# Nanobody edits against phloem sap 13 kDa protein 1

Target, phloem sap 13 kDa protein 1 from Mesangiospermae: MGQLFSSPAADEGNSPVVAIHSENAWNDHWKSHKDSSKLMVIDFSASWCGPCRFIEPAFKAMAAKYTDVVFVKIDVDELSEVAQQWQVQAMPTFVLVKGGSEVGRVVGAKKDELEKKIEQLRA

Starting nanobody, numbered sequentially: QVQLQESGGGLVQPGGSLRLSCAASGFTFSKSQMYWVRQAPEKGLEWVSTIFPEPDDKYYADSVKGRFTVSRDNAKNTLYLQMNSLKPEDAAQYYCAKTIWDPGKGFRLYRGQGTQVTVSS

All structures and binding effects described here were inferred by computation, not measured.

## Q33→L and F52→L

In the starting design, the first reference, CDR1 residue Q33 touched target A90 and M91 and hydrogen-bonded to the M91 backbone. CDR2 residue F52 lay against target P51 and G108. Our model suggested that two leucines greatly hindered recognition. No reliable pose emerged, possibly because leucine cannot make glutamine's hydrogen bond, though neither edit was isolated.

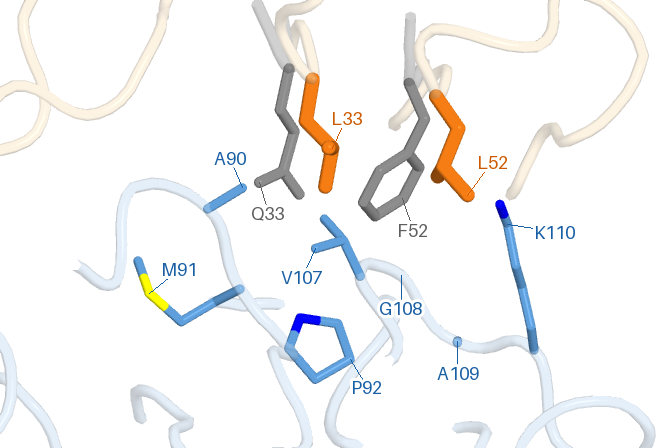
Q33→L and F52→L near target A90, M91 and G108, with old side chains gray, new ones orange and target residues blue. In every panel, a dashed line is a polar contact in that particular model; the description keeps to bonds found in a majority of the models.

## F52→Y and F107→Y

Binder F52 touched target P51 and G108, while CDR3 residue F107 sat among target V76, A83, V88 and M91. Per the model, binding moved upward with the two tyrosines, and this variant became the reference.

Y52 kept its contacts, reached target M91 and hydrogen-bonded to its backbone. Y107 traded target M91 for S80, bonding to S80 through its own backbone and to the V88 backbone through its hydroxyl. Adding polar contacts while keeping both rings probably helped, but the edits' shares were not separated here.

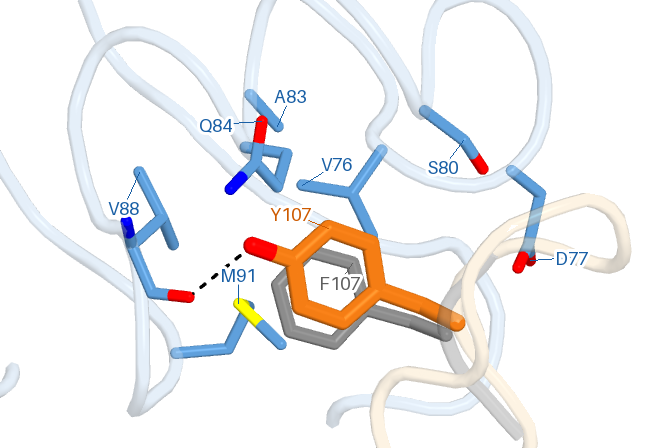
F107→Y among target V76, S80, A83 and V88.

## Y107→W

Binder Y107 contacted target V76, S80, A83 and V88. The predicted outcome for tryptophan was a large loss of affinity. The nanobody could not be placed with confidence, suggesting that the double ring was too bulky for this site.

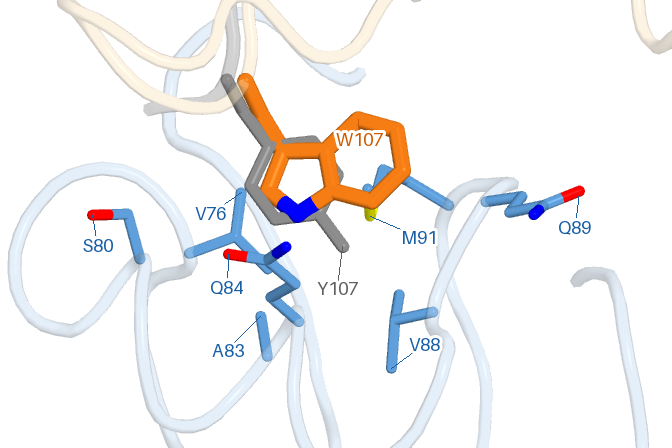
Y107→W beside target V76, S80, A83 and V88.

## R108→Y

CDR3 residue R108 had no consistent contact with the target. Our model estimated that tyrosine boosted binding, and the edit was carried forward. Y108 only grazed target W48, so the contacts did not readily explain the gain.

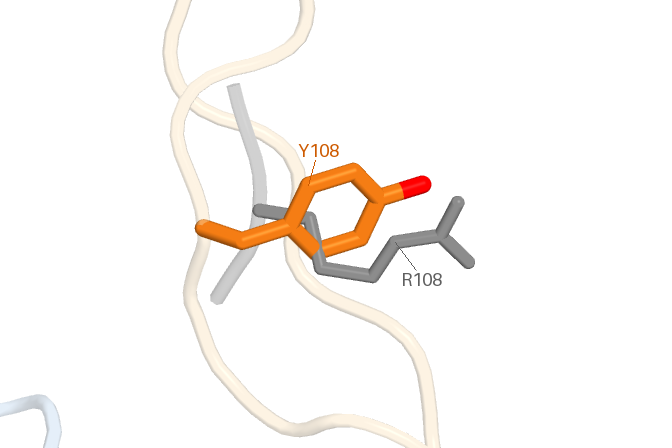
R108→Y, with no target residue close enough to draw.

## Y107→W

With Y108 in place, binder Y107 touched target Q84 as well as V76, S80, A83 and V88. Computed against this reference, tryptophan was strongly negative for binding. Again there was no dependable pose, so the new neighbor had apparently made no room for a larger ring.

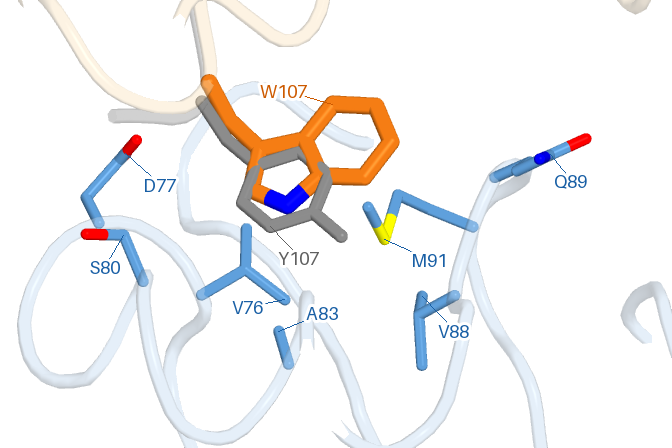
Y107→W near target V76, S80, V88 and M91.

## Y107→N

Binder Y107 bridged the target's helical S80, A83 and Q84 and its loop residues V76 and V88. Our model suggested that asparagine severely hindered recognition.

N107 made only a hydrogen bond to the target V76 backbone. Binder W101 shifted from target Q84 to V76, V88 and Q89, while binder W47 and Y59 lost target F54 and P51, respectively. A small amide probably could not cover this largely nonpolar patch.

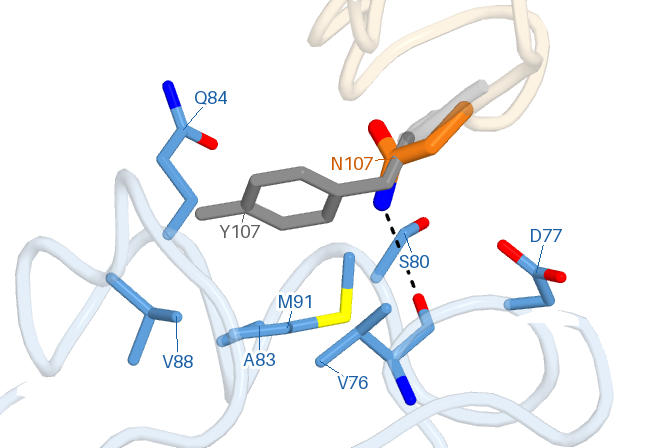
Y107→N among target V76, S80, Q84 and V88.

## L109→Y

CDR3 residue L109 rested on target W48. Per the model, binding after the edit fell far below the reference. No convincing complex formed, perhaps because a long, rigid ring did not fit where leucine had met the tryptophan.

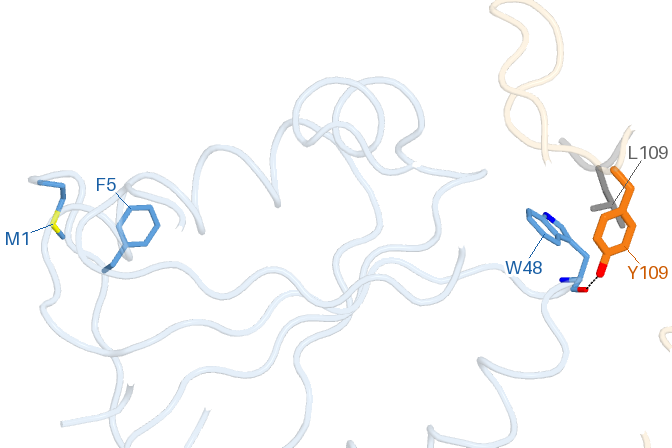
L109→Y near target M1, F5 and W48.

## Y59→F and G106→R

CDR2 residue Y59 touched target P51, F54 and A109 and hydrogen-bonded to the A109 backbone. CDR3 residue G106 just brushed target S80. For this pair, the prediction was a large loss of affinity.

F59 kept the packing but lacked the hydrogen bond. R106 contacted target D77 and bonded to its backbone, while binder Y107 lost its backbone bond to target S80. Either the missing hydroxyl or strain from replacing a flexible glycine could have been responsible.

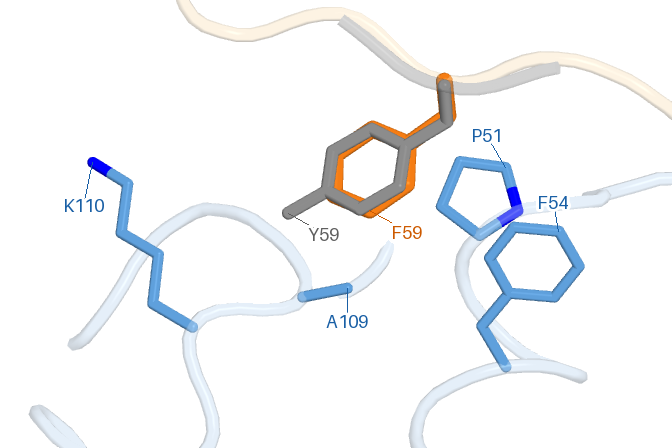
Y59→F beside target P51, F54 and A109.

## Y52→M and Y59→I

Both binder tyrosines touched target P51, with Y52 also on G108 and Y59 on F54 and A109. Our model estimated that replacing them sharply diminished binding.

M52 touched target V107 and G108, and I59 only F54. Both hydrogen bonds to the target backbone vanished, as did binder Y35's contact with target W48 and binder Y107's bond to target S80. These nonpolar chains probably could not reproduce the combination of ring and hydroxyl.

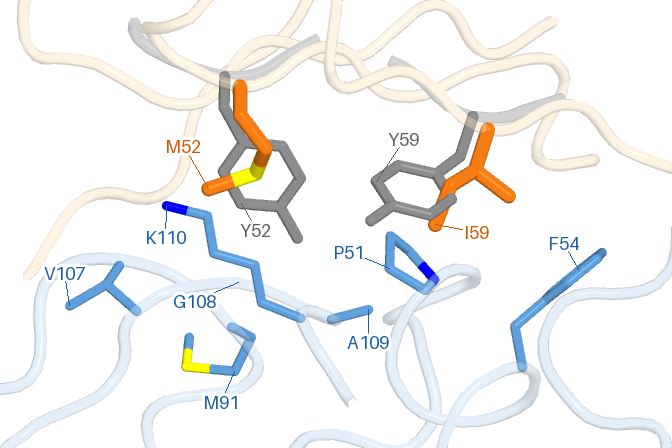
Y52→M and Y59→I near target P51, F54, G108 and A109.

## T99→P

CDR3 residue T99 lay against target W48 and M91. Computed against the reference, proline was positive for binding, and this variant became the new reference. P99 retained only the W48 contact, so added packing was not the explanation. Proline's restricted backbone may have steadied CDR3 in a suitable shape.

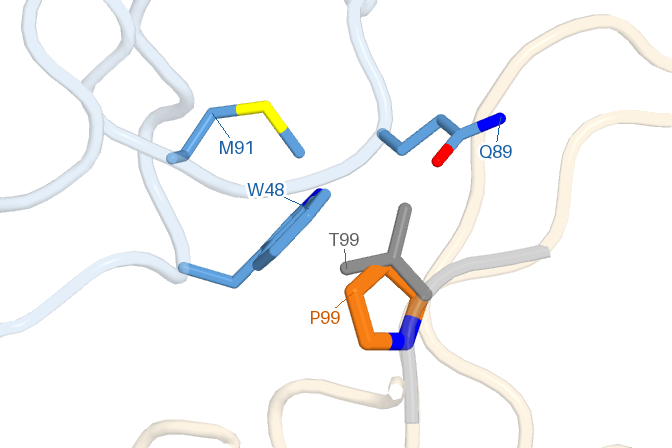
T99→P near target W48, Q89 and M91.

## Y35→F and Y59→A

CDR1 residue Y35 touched target W48 and C49, and binder Y59 covered target P51, F54 and A109. Our model suggested that the pair hindered recognition.

F35 kept only W48, and A59 had no lasting contact. Binder Y52 gained target A90, while binder Y107 gained target M91 but lost its bond to S80. Those gains apparently did not make up for trimming the two tyrosines.

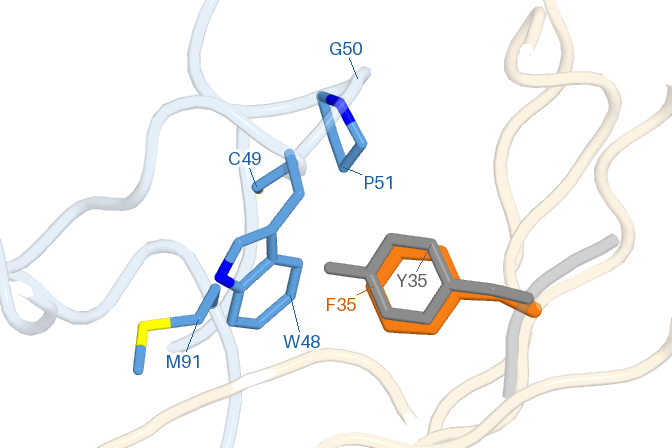
Y35→F beside target W48 and C49.

## Y35→L

Binder Y35, against target W48 and C49, was now edited alone. Per the model, binding moved downward. L35 still met W48 but not C49, suggesting that tyrosine's reach mattered as well as its hydrophobic surface.

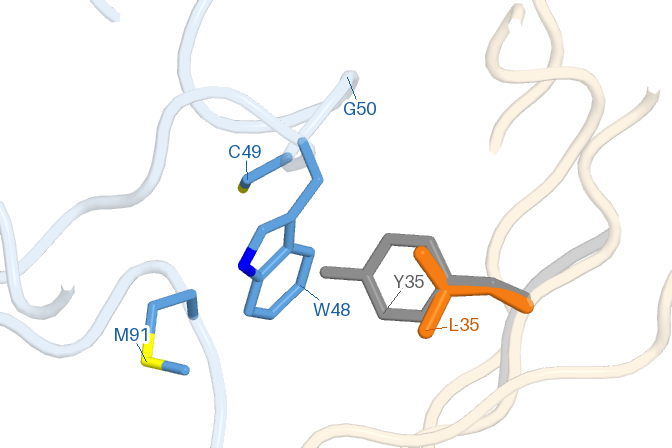
Y35→L near target W48, C49 and G50.

## P53→A and D102→S

Neither P53 in CDR2 nor D102 in CDR3 contacted the target consistently. The predicted outcome was essentially no change in affinity, and the reference was kept. A53 and S102 also made no stable contacts, which probably explained the tolerance.

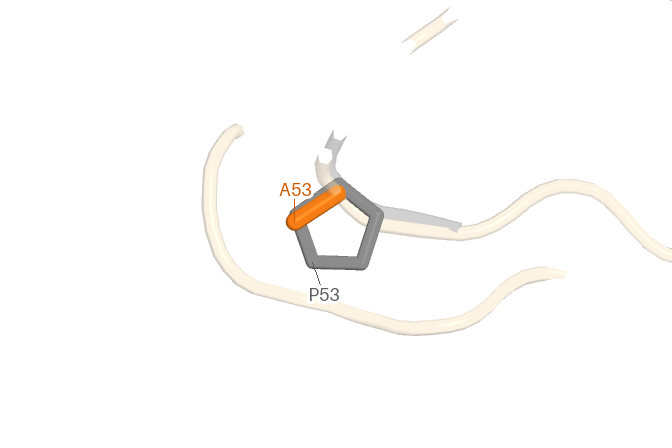
P53→A, with the old binder laid onto the new pose and no target residue close enough to draw.

## Y107→N

In the reference containing P99, binder Y107 also hydrogen-bonded to target Q84, alongside its contacts with V76, S80, A83 and V88. Our model estimated that asparagine greatly diminished binding.

N107 engaged only target V76, touching it and bonding to its backbone. Binder W101 moved from target Q84 to V76, and binder Y59 lost target F54. Although binder Y52 gained packing against target A90 and M91, that apparently could not offset the missing ring.

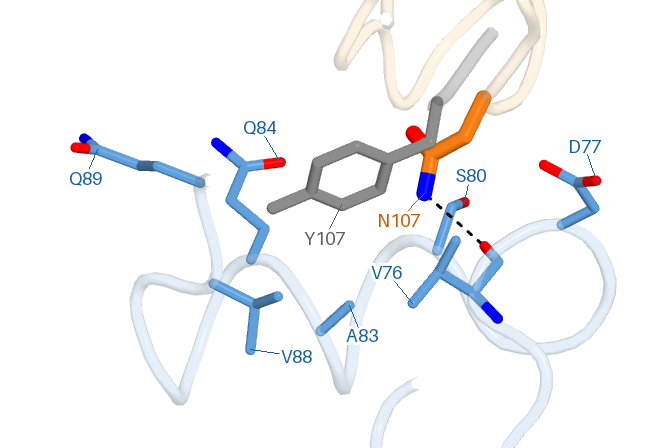
Y107→N beside target V76, A83, Q84 and V88.

## Y35→P

Binder Y35 lay against target loop residues W48 and C49. Computed against the reference, proline was strongly negative for binding.

P35 made no persistent contact, and binder Y107 lost its bond to target S80, although binder E54 gained a salt bridge with target K110. Besides removing the aromatic ring, proline may have distorted the local backbone.

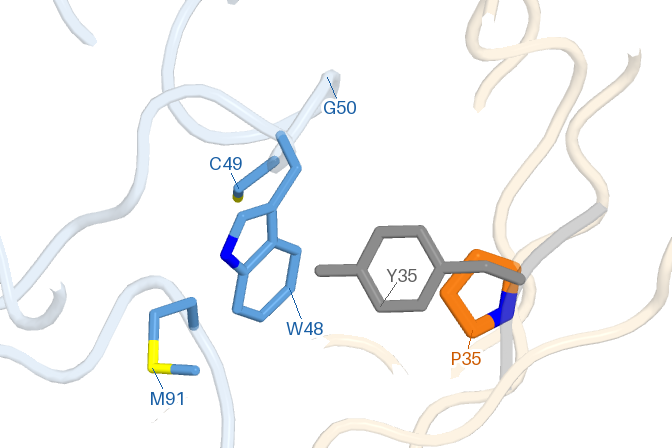
Y35→P near target W48, C49 and M91.

## T50→F

CDR2 residue T50 touched target P51. Our model suggested that phenylalanine severely hindered recognition. No trustworthy pose was found, probably because a large ring lacked room where binder W47 and Y59 also met target P51.

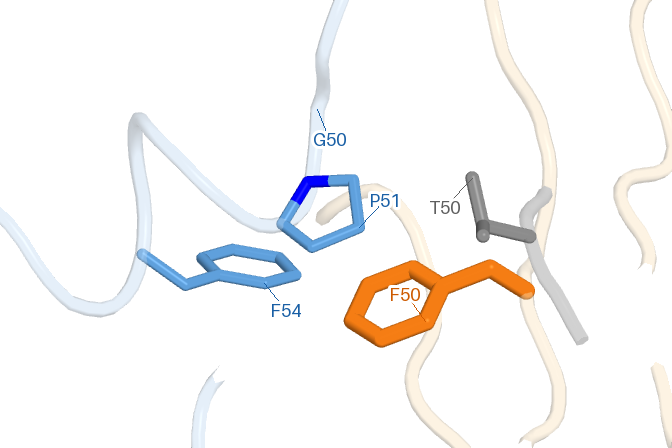
T50→F beside target G50, P51 and F54.

## Q33→R and L109→V

Binder Q33 touched target A90 and bonded to the M91 backbone, while binder L109 met target W48. Per the model, binding dropped steeply after these edits. The pose became uncertain, leaving the cause unresolved: arginine may have been too long for its site, or valine too short to reach W48.

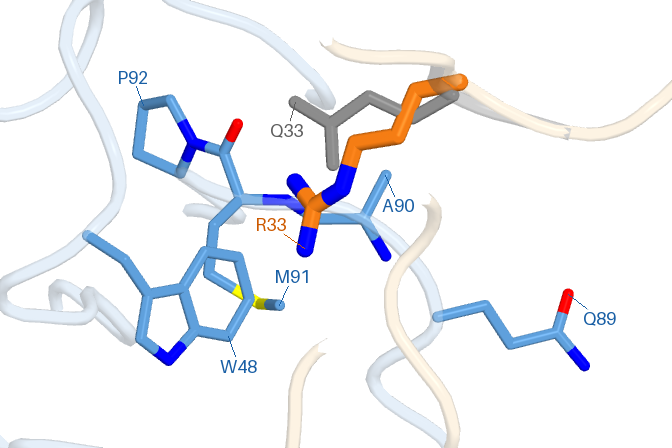
Q33→R near target W48, A90 and M91, with the variant laid onto the earlier design's pose.

## Y107→F

Binder Y107 touched target V76, S80, A83, Q84 and V88, with its hydroxyl bonded to Q84 and the V88 backbone. The prediction for phenylalanine was roughly unchanged affinity, so the reference kept tyrosine.

F107 retained target V76, S80 and A83 and its backbone bond to S80. Binder W101 gained contact with target S80 and a bond to its backbone, perhaps compensating. The ring therefore seemed to matter more than the hydroxyl.

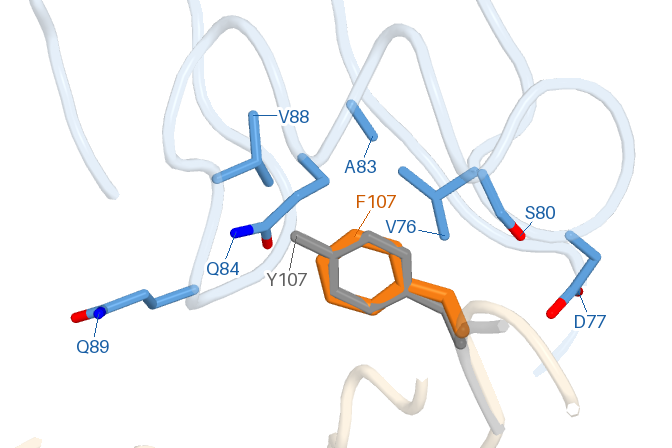
Y107→F among target V76, S80, A83 and Q84.

## The resulting design

The best design carried F52→Y, T99→P, F107→Y and R108→Y, and was predicted to bind far better than the starting nanobody.

Final sequence: QVQLQESGGGLVQPGGSLRLSCAASGFTFSKSQMYWVRQAPEKGLEWVSTIYPEPDDKYYADSVKGRFTVSRDNAKNTLYLQMNSLKPEDAAQYYCAKPIWDPGKGYYLYRGQGTQVTVSS

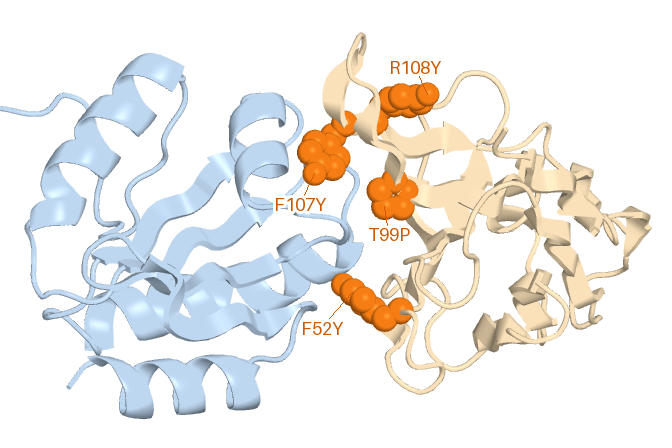
The final complex, with the target pale blue, the binder pale orange and side chains that differ from the start as orange spheres.

## What the predictions favored

The predictions favored a single aromatic ring, tyrosine or phenylalanine, at binder position 107 against target V76, S80 and A83. They also favored tyrosine at 35 against target W48 and C49. Tyrosines at 52 and 59 combined packing with hydrogen bonds to the backbones of target M91 and A109, although both positions were only edited in pairs.

Around these, the preferred binder kept Q33 for the target M91 backbone, a small T50 beside target P51, and P99 and L109 against target W48. Y108 helped for no clear structural reason. Binder W47 lay on target G50, P51 and F54, binder W101 met target Q84, and binder D57 formed a salt bridge with target K110, but none of the three was varied.

The predictions argued against extra bulk at binder positions 50, 107 and 109, asparagine at 107, and leucine or proline at 35. Every paired variant that replaced Q33 or Y59 was also predicted to bind worse, so keeping their hydrogen bonds to the target backbone appeared the safer choice.